A binder for this site on the JAB1/MPN/MOV34 metalloenzyme domain-containing protein of an Acidobacteriota bacterium has to complement a chemically mixed surface. Aromatic rings and prolines, many of them on loops, lie among acidic and basic side chains, so covering the nonpolar groups also risks stripping water from charged ones. The starting design is a helical minibinder of 88 residues. All structures and effects on binding described here are inferred by computation, not observed in experiments.

Target sequence: MSSEISTEVTRSQVELAQPILDAIRRHGSEAYPHECCGALIGLGDRVIESLALSNTTEEGPRRRFLIHPEDYQAAEARAAATECELMGFYHSHPDHPALPSRYDLEHAWPFFAYIILSVRKGNPAELTAWRMLDDRSAFGAVELIGDALGHRGR

Starting binder sequence: MKDLKELYREFLRYASEYKSEGSKSNEEFIEKFKKLMAELVAKGLLSKEAIEEVLEKLEKKFKEVGSKEEMEIFIIFKHILKKVYKEQ

Co-folded model of the target and the binder:
């Protein structure tokens, strides 16, 4: 059992409307075999816009989720311009499960939701959501709500 | 804490210490900042206008941030200020 994942279920949830889900899946497919990433912008629990970001992680033995200050600023500016808030980020795991890694935990920020899309041989697969626990020790699972077709395991 | 300048100065001092200490001390600092912010609000010492000014200064300073650790500290402070702002 991975130490970066808590068995504790958080009370928070994230709502993805079908167009947002489709956009994230398309981005993951198009970026394959590389990781994609982007920002989640919305109000309360509901994501209203996904904003694709440049993945500047270079080649290496690991796929890495990395948000530069410029990308964070752009996401915050977009949220402000649309009277929304930056809710978190998403990234893809090409040919790996939609489970957060130790690296993901070490590079995550508090307060944000982190959505992970597994992309298997170029095809979008599992989609999961996570949030860092208050003590920063692990990710807790976040319930994804929206289109019934995408929900597995509660 | 007396005013906006003191609040911002305390934050800059903490950000400097955080760079040298790592992330574990962050939780204790956040709790202390939350208590300080709550006291200032309760005493009427932190208006919406003051919060807006601090947020603007943070945005400018954030463009100079070059490390993940610095980004985290700024993100935390902005989050706290935005919550206090909305509660007024």
């Amino acid at each position: 059992m991975s130490s970066e994942i808590s068995t504790e279920v958080t009370r928070s949830q994230v709502e993805l409307a079908q167009p947002i889900l489709d956009a994230i899946r398309r981005h993951g497919s198009e970026a394959y075999p590389h990781e994609c990433c982007g920002a989640l912008i919305g109000l309360g629990d509901r994501v209203i816009e996904s904003l694709a970001l440049s993945n500047t992680t270079e080649e290496g033995p690991r796929r890495r989720f990395l948000i530069h200050p410029e990308d964070y600023q752009a996401a915050e500016a977009r949220a402000a311009a649309t009277e929304c808030e930056l809710m978190g980020f998403y990234h893809s795991h090409p040919d790996h499960p939609a489970l957060p890694s130790r690296y993901d935990l070490e590079h995550a920020w508090p307060f944000f939701a982190y959505i992970i899309l597994s992309v298997r041989k170029g095809n979008p697969a599992e989609l999961t959501a996570w949030r860092m626990l208050d003590d920063r020790s692990a990710f807790g699972a976040v319930e994804l709500i929206g289109d019934a077709l995408g929900h597995r395991g509660r | 804490m007396k005013d906006l300048k003191e609040l911002y100065r305390e934050f800059l001092r903490y950000a400097s210490e955080y760079k040298s200490e790592g992330s574990k001390s962050n939780e204790e600092f956040i709790e202390k900042f939350k208590k300080l912010m709550a006291e200032l609000v309760a005493k009427g010492l932190l208006s919406k206008e003051a919060i807006e000014e601090v947020l603007e200064k943070l945005e400018k300073k954030f463009k100079e941030v070059g490390s993940k650790e610095e980004m985290e500290i700024f993100i935390i402070f902005k989050h706290i200020l935005k919550k206090v702002y909305k509660e007024q």

Each mutant is made from, and compared with, the reference, meaning the best design up to that point. Mutations always refer to the binder, and target residues are labelled as such.

E72Y/I76W/K78H/H79F, all in helix 4, scores below the starting design. In that reference, E72 rests on target W109 and forms a salt bridge with target R136. I76 covers target P110 and F111, H79 also meets that phenylalanine, and K78 grazes target Y72 and E76. The mutant cannot be placed reliably on the target. Loss of the ion pair and crowding by larger rings are both plausible causes.

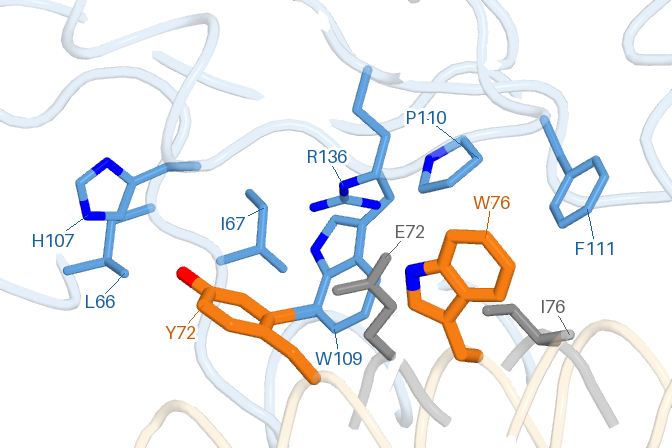
E72Y and I76W near target W109, P110, F111 and R136, with old side chains in gray, new ones in orange and target residues in blue. The close-ups each come from a single predicted structure, whose polar contacts are dashed; a bond that most other predictions lack is treated as absent in the text.

For I30V/K63M/M71L/I75T, predicted binding is much weaker. I30 in helix 2 and K63 in helix 3 only brush the target. In helix 4, however, M71 lies against target H68, P69, Y72 and W109, and I75 against target Y72, W109 and F112. No dependable binding geometry emerges, but reshaping this nonpolar pair and adding a hydroxyl among aromatic rings may account for the drop.

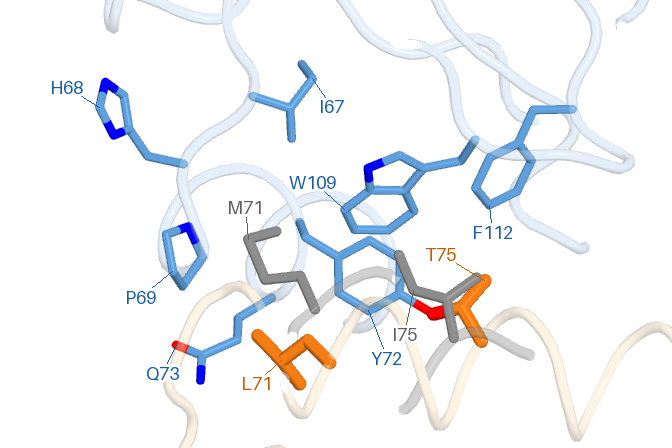
M71L and I75T with target H68, P69, Y72, W109 and F112.

I76F is expected to reduce affinity. It replaces the helix 4 isoleucine on target P110 and F111 with a larger, flat side chain, whose contacts remain unresolved. Since both residues are hydrophobic, size or shape is the likely difficulty.

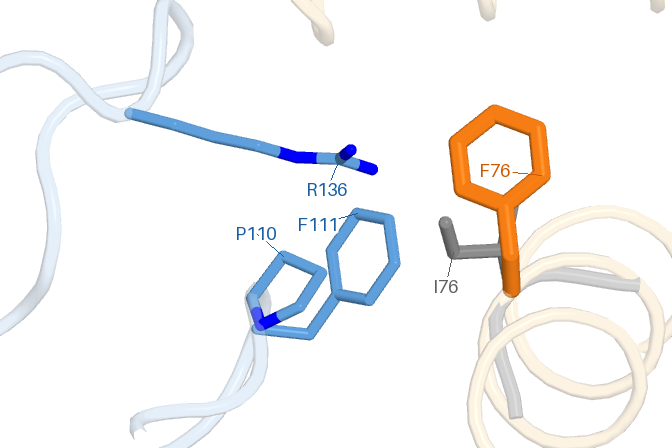
I76F beside target P110, F111 and R136.

I30F/F62E/I76L/K78H scores below the reference. F62, in helix 3, normally leans on target Y72 and Q73, and glutamate substitutes a charge for that ring. This could be costly, but the mutant has no well-defined pose and also alters I76 and the marginal contacts of I30 and K78, so the cause cannot be assigned.

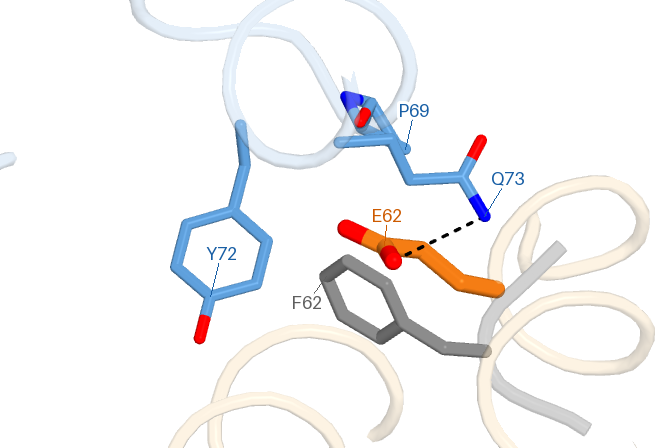
F62E with target P69, Y72 and Q73.

With E27L/V65W/I76M/H79R, predicted binding is weaker. In the reference, E27 in helix 2 lies along target D135 and R136, loop residue V65 skims target P69, and I76 and H79 share target F111. The new contacts are uncertain. Removing an acid near the target arginine, or putting a flexible methionine and a charged arginine by the phenylalanine, could each contribute.

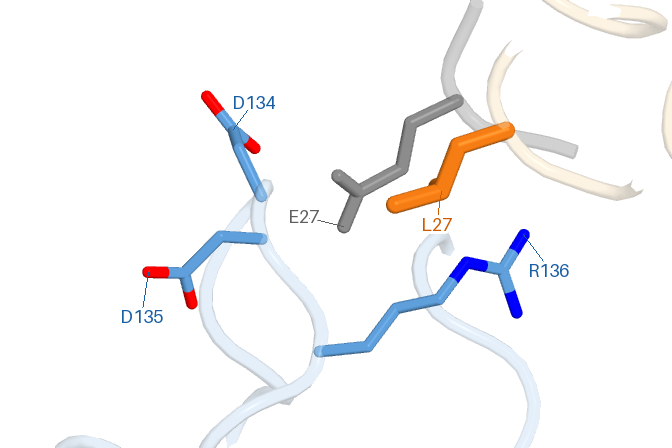
E27L next to target D134, D135 and R136.

I75K scores far below the reference. The helix 4 isoleucine sits among target Y72, W109 and F112, and with lysine in its place the model finds no convincing complex. Burying a charge among these rings probably carries a large desolvation penalty. The result also makes threonine at this position a stronger suspect in the earlier large loss.

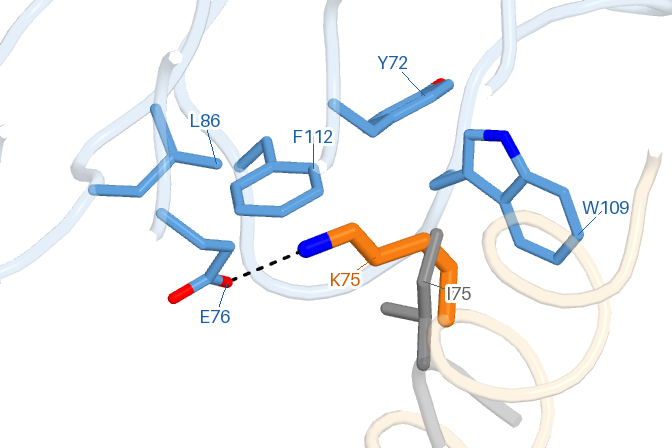
I75K amid target Y72, E76, W109 and F112.

E72Y/I75M/K78H/K86R, confined to helix 4, is expected to reduce affinity. Tyrosine removes the charge that pairs with target R136, whereas methionine keeps position 75 nonpolar and arginine retains the charge with which K86 engages target E85. Whether these more conservative replacements preserve their contacts is unknown, because the mutant's placement is unreliable.

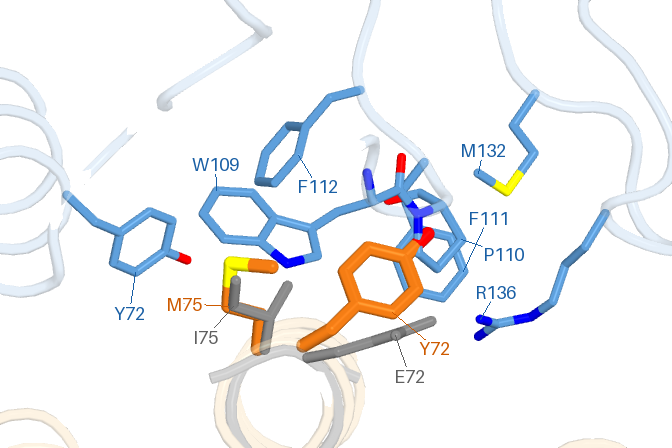
I75M and E72Y laid onto the reference pose, with target Y72, W109, F112 and R136.

E72P weakens predicted binding. Proline cannot reproduce the glutamate's salt bridge to target R136, and it lacks the amide hydrogen used in helical hydrogen bonding. Without a trustworthy pose, loss of the ion pair cannot be separated from distortion of helix 4 beside target W109.

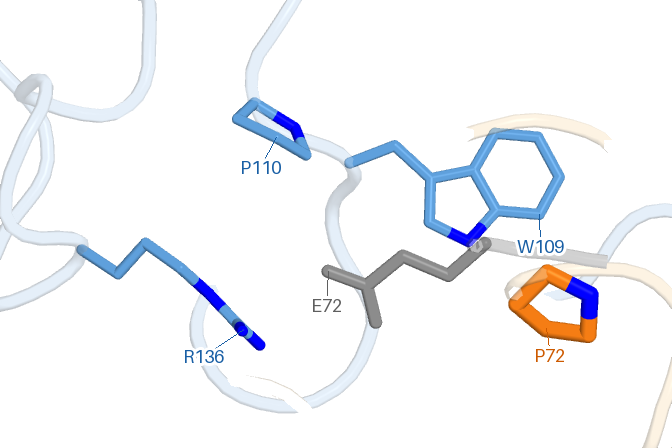
E72P near target W109, P110 and R136.

I76L scores below the reference. Leucine matches isoleucine in size and differs in where it branches, so added bulk cannot be the whole explanation at this helix 4 position. Its contacts are not established, but the results with leucine and phenylalanine suggest that target P110 and F111 suit the shape of isoleucine. The combinations containing tryptophan or methionine are consistent with this.

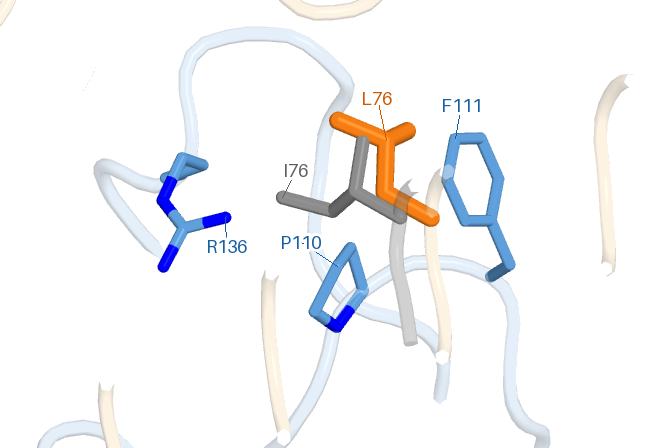
I76L with target P110, F111 and R136.

For E59K/K68R/E72K/K78P, predicted binding is weaker. In the reference, E59 in helix 3 lightly touches target Q73, and K68 in helix 4 rests on target H107. The mutant's arrangement is unclear. Likely liabilities include a positive charge at position 72, facing target R136, and a proline within helix 4.

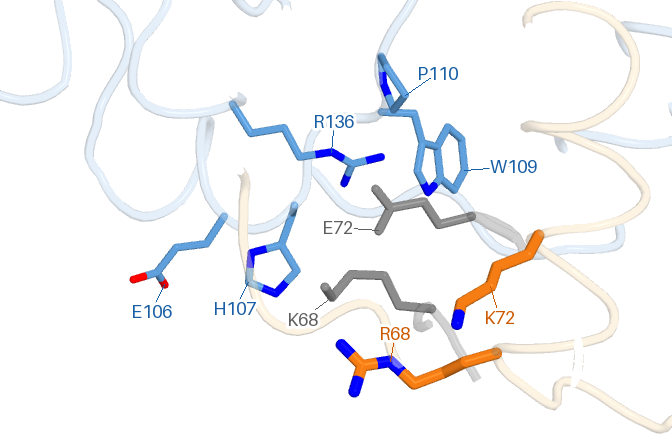
K68R and E72K laid onto the reference pose, with target E106, H107, W109 and R136.

N26Q leaves predicted binding essentially unchanged. The longer amide in helix 2 lies against target R136 just as asparagine does, and binder M71 loses its contact with target H68 at no evident net cost. The starting design remains the reference.

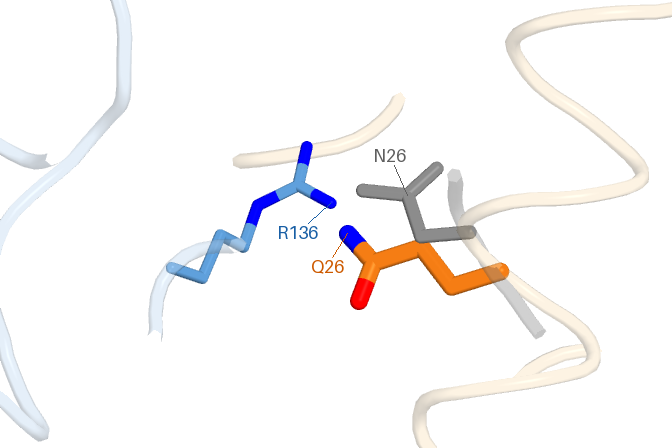
N26Q beside target R136.

N26L/K68N/K83N/E87M is expected to enhance affinity and becomes the reference. L26 keeps the contact with target R136 and also reaches target P110, a suitable nonpolar partner. In helix 4, N68 makes a hydrogen bond to target W109, where lysine had rested on target H107. Positions 83 and 87 have no persistent target contact before or after, and binder E27 loses its contact with target R136. The new interactions at 26 and 68 are the most plausible source of the gain, although neither mutation is tested alone. All four are carried forward.

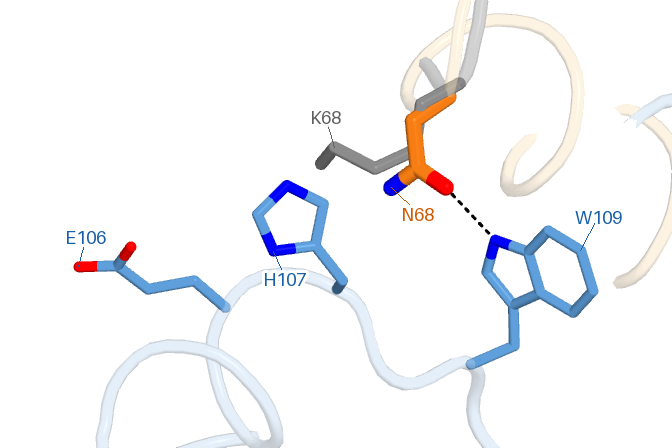
K68N with target E106, H107 and W109.

S25N scores level with the new reference and is not retained. Neither side chain at this loop position engages the target consistently, which fits a neutral exchange between small polar residues.

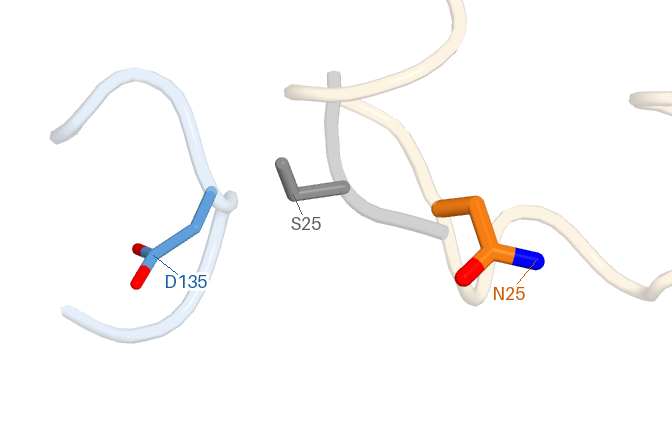
S25N near target D135.

E27N makes no appreciable difference to predicted binding and is likewise set aside. In this reference the helix 2 glutamate has no stable partner, and asparagine only grazes target D134. Its charge therefore appears dispensable in this background.

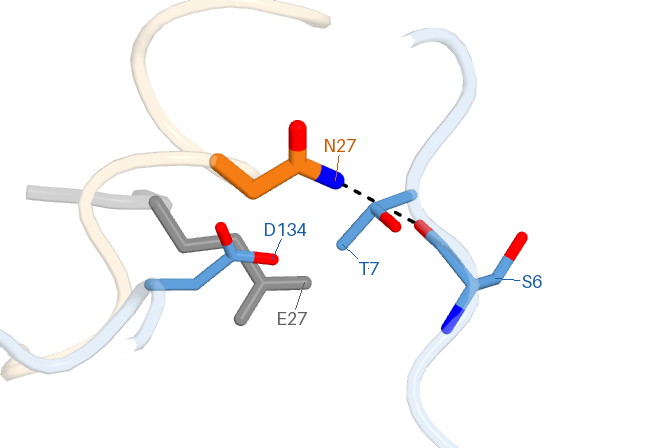
E27N with target S6, T7 and D134.

With F74L, predicted binding is much stronger, and the mutant becomes the reference. Neither residue at this helix 4 position makes a lasting contact with the target, but the interface shifts elsewhere. Binder L26 gains target F111, and N68 adds a hydrogen bond to the backbone of target E106. Meanwhile F62, M71 and E72 lose contacts with target P69, H68 and W109, respectively. The smaller side chain may let the binder's helices settle differently, though the contacts alone do not explain so large a gain.

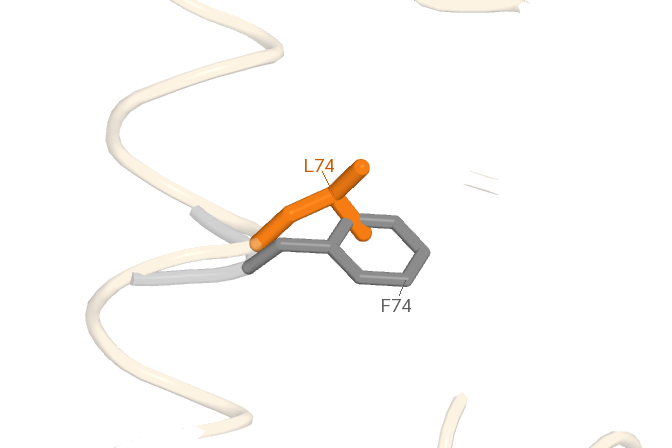
F74L in the binder, with no target residue close enough to be drawn.

K19L scores above the reference and is kept. Lysine and leucine at this helix 1 position both make only glancing contact with target R136, but binder L26 gains a backbone-to-backbone hydrogen bond with target D134. Removing a positive charge near the arginine may ease the approach to this target loop.

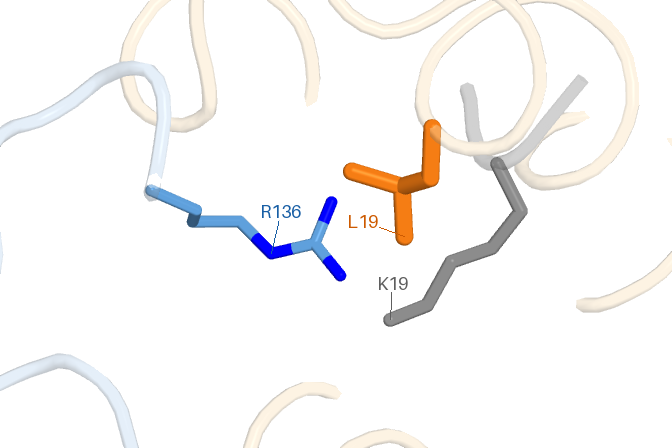
K19L near target R136.

The best design overall is K19L/N26L/K68N/F74L/K83N/E87M, which scores far above the starting design and has a confidently modelled interface.

Final binder sequence: MKDLKELYREFLRYASEYLSEGSKSLEEFIEKFKKLMAELVAKGLLSKEAIEEVLEKLEKKFKEVGSNEEMEILIIFKHILKNVYKMQ

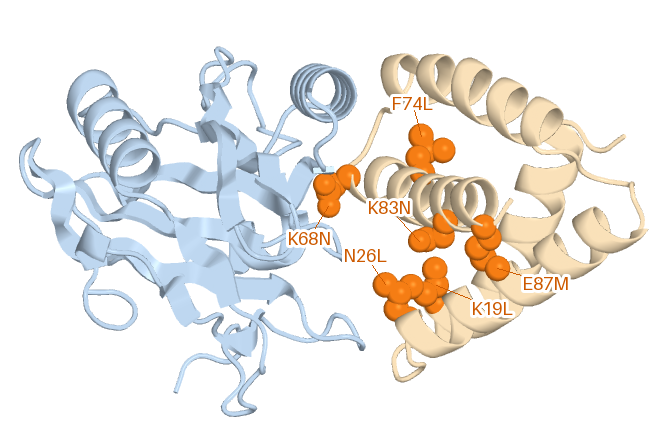
The whole final complex, with the target in pale blue, the binder in pale orange and side chains that differ from the start as orange spheres.

For this target, the predictions favor a nonpolar face on helix 4 set against the aromatic patch. M71 covers target P69, Y72 and W109, I75 meets target Y72, W109, F111 and F112, and I76 fits target P110 and F111. Isoleucine is preferred at both 75 and 76 among the residues tried. F62 adds a ring against target Y72, while L26, I30 and H79 gather around target F111.

Around this patch, the favored design supplies matched polar partners: an acid at 72 for target R136, lysines at 78 and 82 for target E76 and at 86 for target E85, and a short amide at 68 for target W109 and the backbone of target E106. Binder residues 25 to 27 form hydrogen bonds with target D134. Leucine is also favored at 74 and 19, despite little or no direct contact. The predictions argue against lysine, and probably other polar residues, at 75, against even modest changes of shape at 76, and against replacing the acid at 72 with proline or, less certainly, an aromatic or basic residue.